# Mutating a minibinder against a mycobacterial nucleoside deaminase

The starting design is a 71-residue minibinder that rests its second and third helices, and the loop between them, against a nucleoside deaminase from Mycobacterium sp. Every structure and binding outcome here is computed, not measured.

Target sequence: MVLSEVDLQHLRRCVELARSALDYGHGPFGALLVGANGETLYEDHNRVTEDDQTLHAEIGVIRWAIANMAPVQRIRATVYTSCEPCPMCAGAHAWAGLGRIVYATSCAQLTCWLTEWQVPTPVAMLPVTTVAPRAVVDGPAHEFEEKLKSLYEARYRR

Starting design: DEYTRLARRLARQLKRAIEDADGSEEAHREIVRLYQRLIRALARAEDSDSEEVDEALAAYRQYSLRNRQRQ

Backbone model:
Amino acid sequence: MVLSEVDLQHLRRCVELARSALDYGHGPFGALLVGANGETLYEDHNRVTEDDQTLHAEIGVIRWAIANMAPVQRIRATVYTSCEPCPMCAGAHAWAGLGRIVYATSCAQLTCWLTEWQVPTPVAMLPVTTVAPRAVVDGPAHEFEEKLKSLYEARYRR
Amino acid sequence: DEYTRLARRLARQLKRAIEDADGSEEAHREIVRLYQRLIRALARAEDSDSEEVDEALAAYRQYSLRNRQRQ
Repeated sequence: MVLSEVDLQHLRRCVELARSALDYGHGPFGALLVGANGETLYEDHNRVTEDDQTLHAEIGVIRWAIANMAPVQRIRATVYTSCEPCPMCAGAHAWAGLGRIVYATSCAQLTCWLTEWQVPTPVAMLPVTTVAPRAVVDGPAHEFEEKLKSLYEARYRR
Repeated sequence: DEYTRLARRLARQLKRAIEDADGSEEAHREIVRLYQRLIRALARAEDSDSEEVDEALAAYRQYSLRNRQRQ
């Protein structure tokens, strides 16, 4: 499905958040939660530490949605993210009963680049729809490919 | 606009499909398909504020919980 201009605007913000995470020494990943009326309700970025490698951008958004939104509000909400959710985040999103996911770069794209740079990952980077078959997922957004690749390269390539 | 009209039509169809569901895989696939189309239409709709849509989504939530072991 073709992404709307509103979708692309939200993804641009996710990329800005990803850059911020990189500047703070974290993984370059950002996410937004957008409500039924089109307003941004919450933003987060990757905050992983040595002690907690689960602090992905999507986890912050998902935890906030559970704490602050009624179930029907979650169904109507969209999660925008700089990178397709990993299997952990995809599962969390599905169990939270959130609505649409929109991502800028795919797990396949990131895996391809990390493999080129000989960077291992601890999980199989499965597509969101393999992990959560009912999910409504749109992406990738190719206009962000080069910028996001450069952020990943800065973080992961030696 | 056209996406608002589409969302309301899909909401009615989804609610009816849930009400008429016989437990078959065919009925389940149709319900999931209607849900997915509704979510996509809402993303494009200029006016998504609708009691009819909210009722359909609440029905889907209950359906989804009853059928959490299905794909």

Helix 2 lies along target R100 and R134 to D138, while helix 3 reaches target P71, I75, R76 and R134. Each step mutates the working design, the best binder so far, and is compared with it. Residues belong to the binder unless marked as the target's.

## Step 1

Q36 hydrogen-bonds to the backbone of target R134 and touches target V136; D54 forms a salt bridge with target R76. Would Q36L with D54V set the binder back?

Prediction: Yes, binding worsens. The binder adopts another pose, with L36 against target P127 and V54 against target E116. Losing two polar anchors probably unseats it.

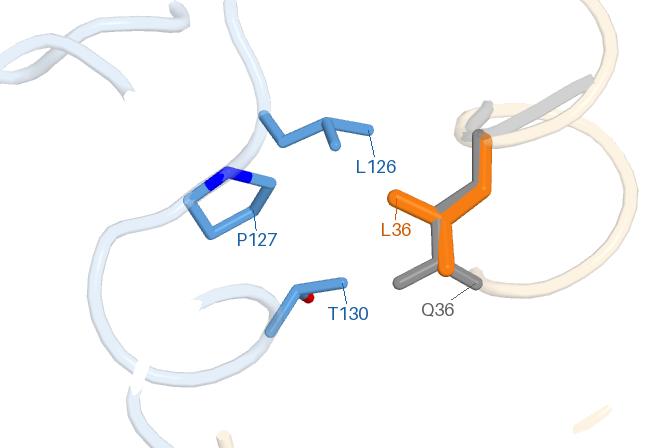
Q36L near target L126, P127 and T130, with the old binder laid onto the new pose; close-ups show old side chains gray, new ones orange and target residues blue. Throughout, dashed lines are the polar contacts of just the one model drawn; only those that persist from model to model count as bonds in the text.

## Step 2

Y35 grazes target I75 and its surroundings. R40 touches target M1 and V136, hydrogen-bonds to the target's V137 backbone and pairs with target D138. Could Y35F with R40S tighten the hold?

Prediction: No, a far looser hold. No reliable pose emerges, plausibly because serine lacks arginine's reach and charge.

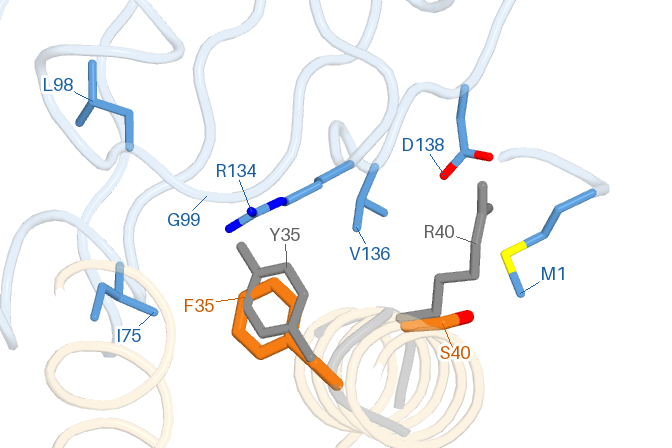
Y35F and R40S laid onto the earlier pose, near target I75, V136 and D138.

## Step 3

R40 bridges to target D138, and Y60 skims target R134. Should R40Q with Y60K be considered a downgrade?

Prediction: Yes, a large one. The binder's placement becomes uncertain. Glutamine cannot keep the salt bridge, and lysine may repel target R134.

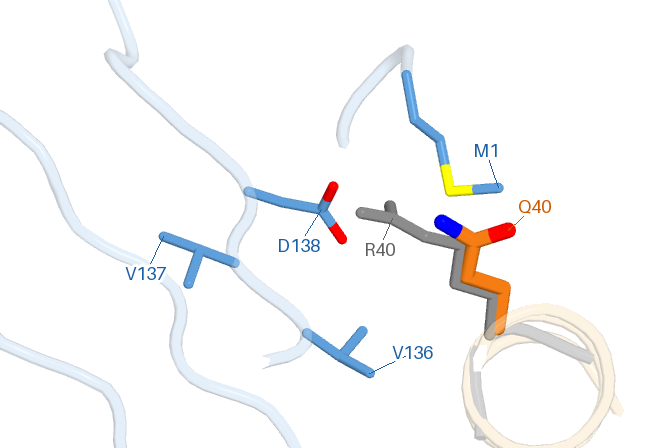
R40Q laid onto the earlier pose, near target V136, V137 and D138.

## Step 4

L42 brushes target R76, A43 sits against target R100, and S48 hydrogen-bonds with target A36 and R76. What do L42V, A43V and S48G mean for binding?

Prediction: Greatly reduced binding, without a dependable pose. Valine may crowd position 43, and glycine may slacken the loop.

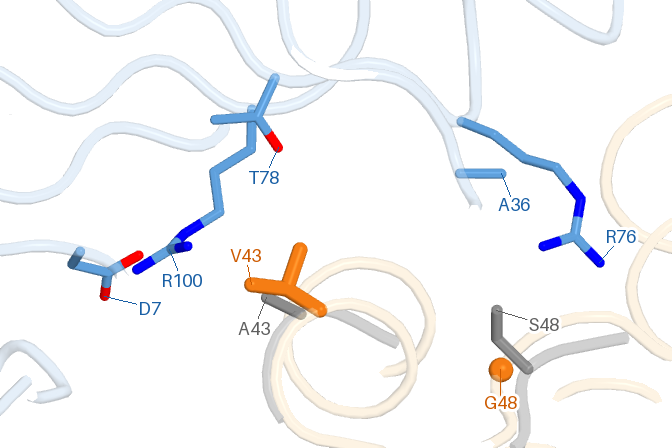
A43V and S48G laid onto the earlier pose, near target A36, R76 and R100.

## Step 5

D54 pairs with target R76, and the terminal Q71 touches target P133. D54Q with Q71Y: good idea or bad for binding?

Prediction: Bad idea; binding drops sharply. The complex has no clear arrangement, perhaps because neutral glutamine gives up the charge pairing.

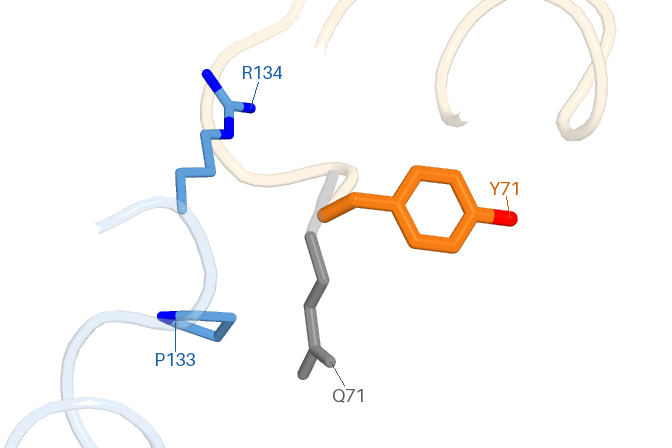
Q71Y laid onto the earlier pose, near target P133 and R134.

## Step 6

I39 nestles against target R100 and V136, while Y60 skims target R134. Would I39V with Y60K be a move backward?

Prediction: Yes, binding worsens greatly, with no trustworthy pose. Y60K also features in step 3, making it suspect, though valine's smaller surface could matter too.

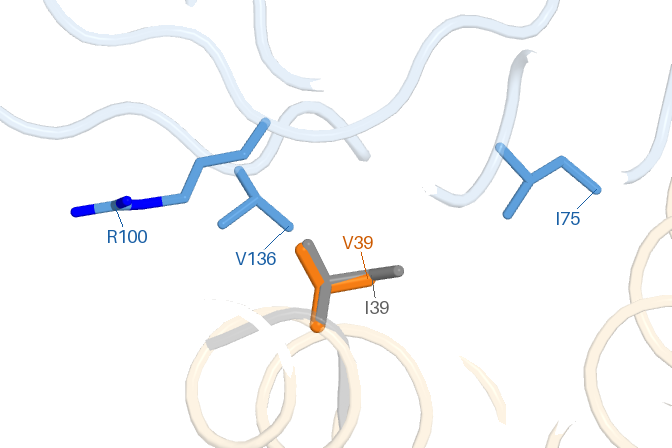
I39V laid onto the earlier pose, near target I75, R100 and V136.

## Step 7

R61 lies against target P71 and I75, and the N67 backbone hydrogen-bonds to target R134. Could R61W with N67M give a firmer grip?

Prediction: Yes, a firmer grip, and both mutations carry forward. W61 contacts target P71 and G97, while M67 has no steady partner. L57 gains target V72 and R68 gains target W95, although R40 loses target M1, and hydrogen bonds from S48 to target A36 and S64 to target R134 disappear. Tryptophan's broad ring may suit this largely nonpolar patch, but neither mutation is tested alone.

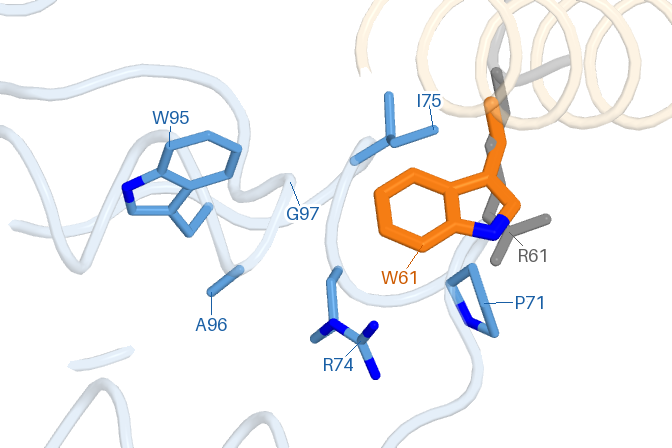
R61W near target P71, I75, W95 and G97.

## Step 8

A43 meets target R100, D54 contacts target V72 and R76, and W61 covers target P71 and G97. Is the A43Y, D54K, W61I variant a downgrade?

Prediction: Yes, a severe one, lacking a credible pose. Tyrosine may not fit, lysine likely repels target R76, and isoleucine covers less surface.

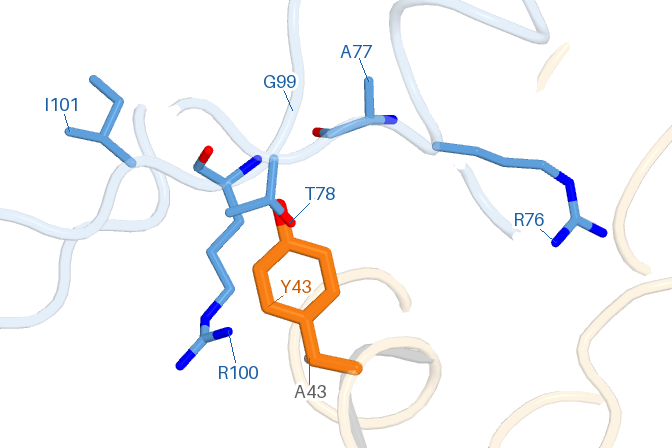
A43Y laid onto the earlier pose, near target R76, T78 and R100.

## Step 9

H28 grazes target R134; D54 touches target V72 and pairs with target R76. How do H28Q and D54E affect binding?

Prediction: Reduced binding. Q28 has no steady contact, and R40 regains target M1. E54 keeps the salt bridge but loses target V72, suggesting that length matters alongside charge.

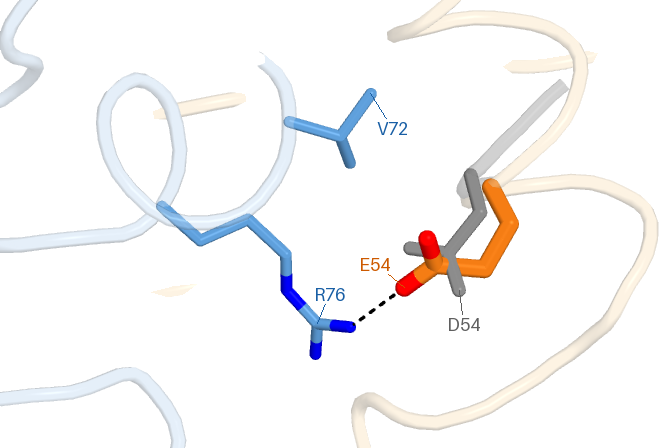
D54E near target V72 and R76.

## Step 10

S48 hydrogen-bonds to target R76, D49 has no steady partner, and R68 contacts target W95. S48T, D49E and R68D: good idea or bad?

Prediction: Good idea; affinity rises, and all three join the working design. T48 bonds to the target's A36 backbone and keeps its own backbone bond to target R76. E49 stays free, while D68 forms a salt bridge with target R134. Y35 settles against target I75, and I39 leaves target R100. The new charge pair may help, though its share is unknown.

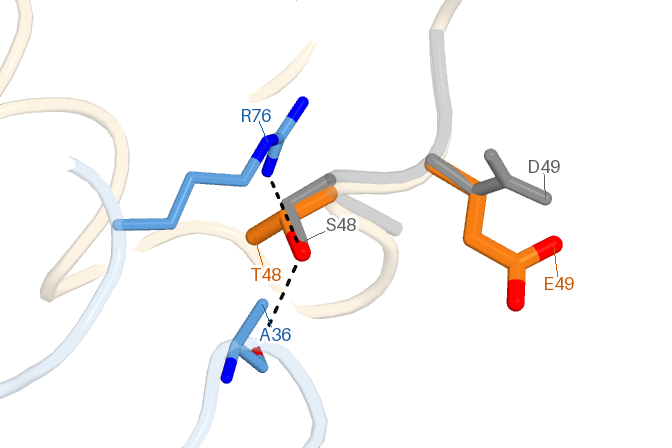
S48T and D49E near target A36 and R76.

## Step 11

L42 lightly contacts target R76, as Y60 does target R134. Would L42E with Y60M set binding back?

Prediction: Yes, a long way. E42 gains a salt bridge with target R76 and I39 regains target R100, but M60 has no steady contact, and both D54 and L57 lose target V72. Replacing leucine and tyrosine may disturb how the helices fit together, outweighing the added charge pair.

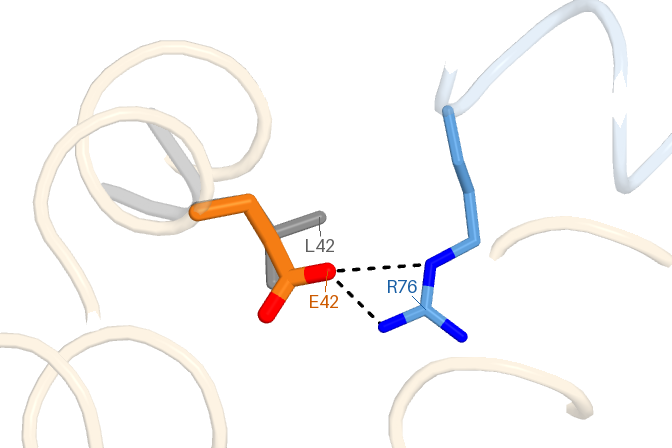
L42E beside target R76.

## Step 12

D20, in helix 1, has no steady target contact, and H28 grazes target R134. Could D20E with H28D strengthen the hold?

Prediction: Yes, a stronger hold, so both are kept. Neither new residue steadily touches the target, though M67 now rests against target R134. Extra negative charge near that arginine might help, but the contacts leave the gain largely unexplained.

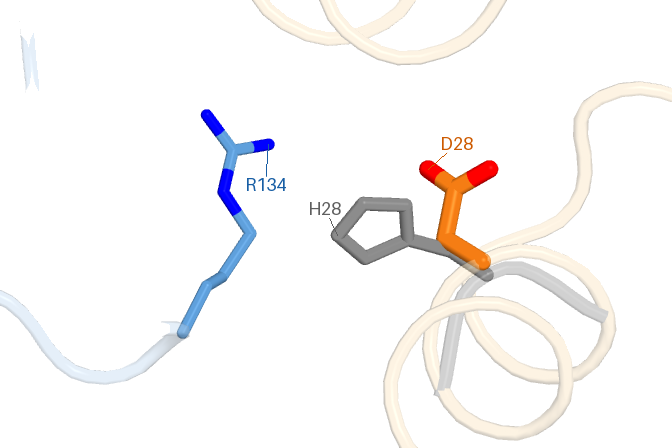
H28D near target R134.

## Step 13

I39 touches target V136, the T48 backbone bonds to target R76, and D54 contacts target V72 and R76. Do I39Y, T48Y and D54E amount to a downgrade?

Prediction: Yes, a major one. No convincing pose remains, possibly because two bulky rings crowd a close-fitting surface.

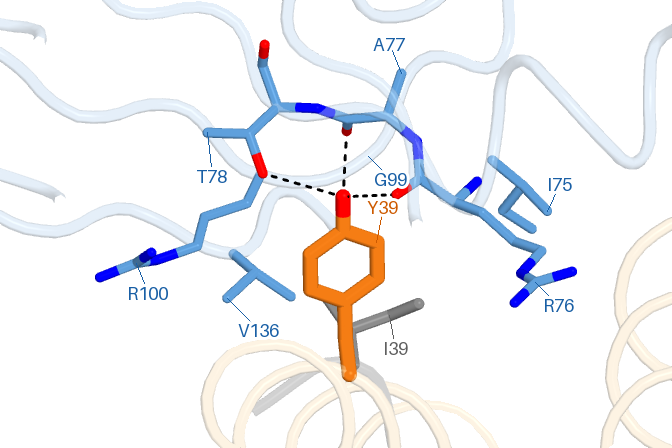
I39Y near target I75, R100 and V136.

## Step 14

R40 engages target V136 to D138, L57 lies against target V72 and I75, and Y60 skims target R134. What follows for binding from R40A, L57F and Y60E?

Prediction: Much weaker binding. A40 only brushes target V136, and F57 retains just target I75. E60 pairs with target R134, which gains Y35 and Q36 as neighbors but loses M67 and D68; W61 also leaves target P71. The new contacts apparently cannot repay these losses.

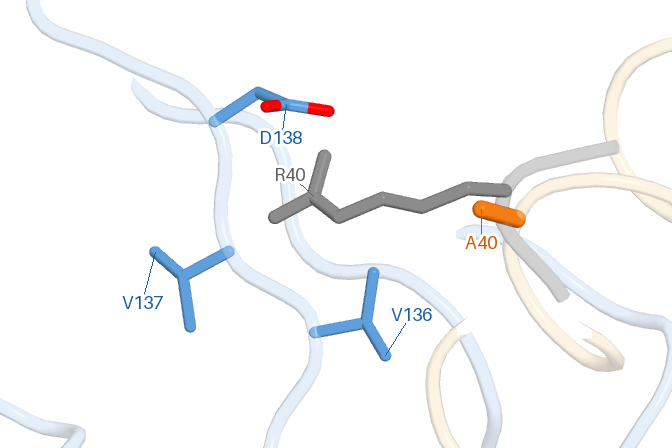
R40A near target V136, V137 and D138.

## Step 15

E49 grazes target N37, and D54 contacts target V72 and R76. E49D with D54E: good or bad for binding?

Prediction: Bad; binding drops. D49 brushes target R76, T48 adds a hydrogen bond to it, and W61 gains target I75. As in step 9, E54 keeps the salt bridge without target V72, hinting that aspartate fits better.

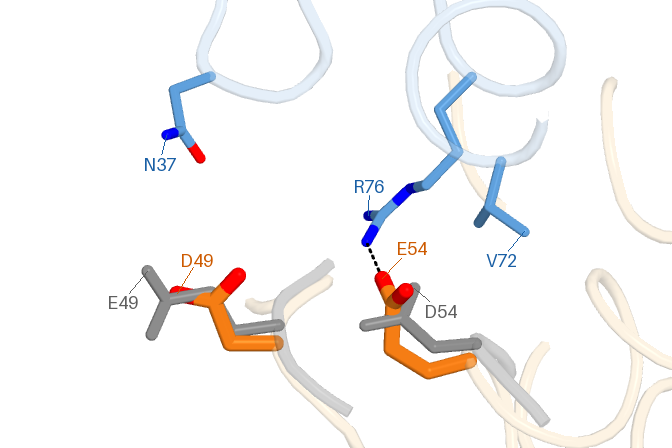
E49D and D54E near target N37, V72 and R76.

## Step 16

Q36 hydrogen-bonds to the backbone of target P133 and R134 and touches target V136; R44 skims target M1 and V2. Would Q36L with R44Y be a move backward?

Prediction: Yes, binding worsens greatly. Y44 rests against target M1 and bonds to the target's V2 backbone. L36 touches target R134 and V136, but its side chain cannot hydrogen-bond, which is the likelier cost.

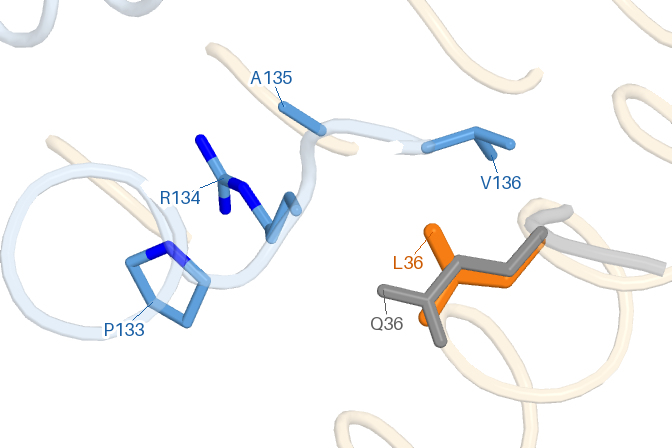
Q36L near target P133, R134 and V136.

## Step 17

V53 brushes target R76, while D54 pairs with it and touches target V72. Could V53L with D54T tighten the grip?

Prediction: No, a far looser grip, with the pose unresolved. Threonine's inability to form the salt bridge is a plausible cause.

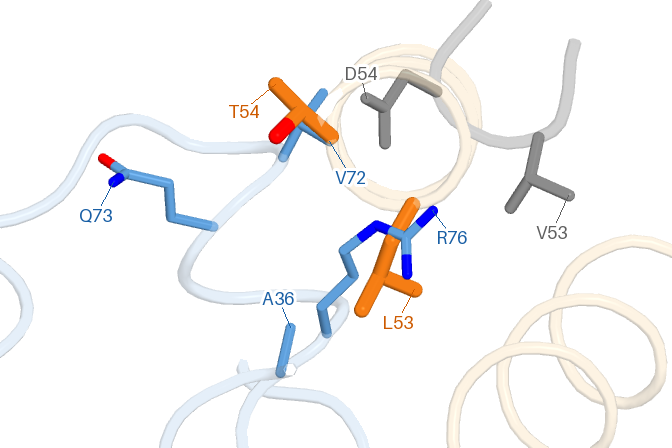
V53L and D54T laid onto the earlier pose, near target V72 and R76.

## Step 18

Q36 and R40 bond along target P133 to D138, and V53 brushes target R76. Is the Q36W, R40F, V53W variant a downgrade?

Prediction: Yes, a steep one, with no reliable placement. The aromatic rings probably add crowding while removing two polar anchors.

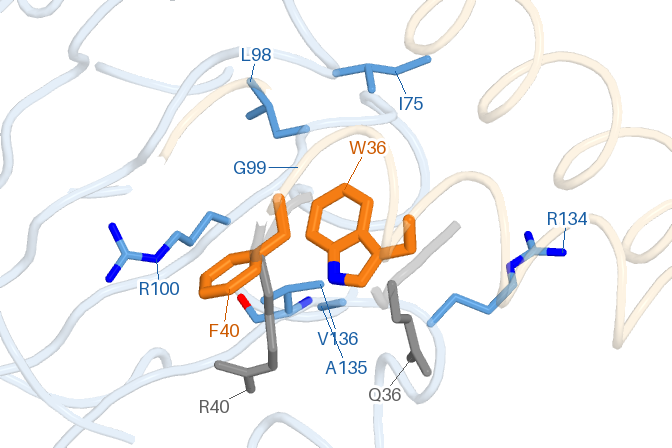
Q36W and R40F laid onto the earlier pose, near target R100, R134 and V136.

## What this target wants

The best design comes from step 12 and carries D20E, H28D, S48T, D49E, R61W, N67M and R68D. Its interface is modelled confidently, and it is predicted to bind far better than the start.

Final design: DEYTRLARRLARQLKRAIEEADGSEEADREIVRLYQRLIRALARAEDTESEEVDEALAAYWQYSLRMDQRQ

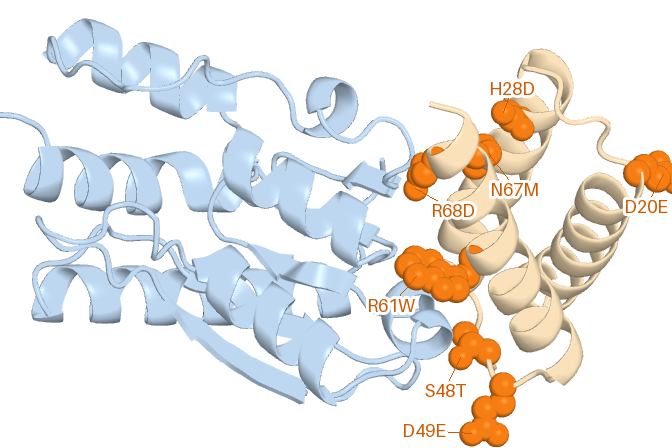
The final complex, with the target pale blue, the binder pale orange and side chains that differ from the start as orange spheres.

Because mutations always come in groups, preferences at single positions are inferences. The predictions favor three polar anchors: glutamine at 36 for the backbone of target P133 and R134, arginine at 40 for target V137 and D138, and aspartate at 54 for target R76. Every variant replacing one of them is predicted to bind worse, even with glutamate at 54.

Around these anchors, the models favor nonpolar contact: Y35 and L57 on target I75, L57 also on target V72, I39 on target V136 and W61 on target P71. Target R134 accepts V32 and M67 alongside it and an acidic partner at 68. Small side chains appear to suit position 43, against target R100, and position 48, whose backbone bonds to target R76.

The predictions argue against bulky rings at 39, 43 and 48, lysine near the target's arginines, and giving up L42 or Y60 for a new salt bridge.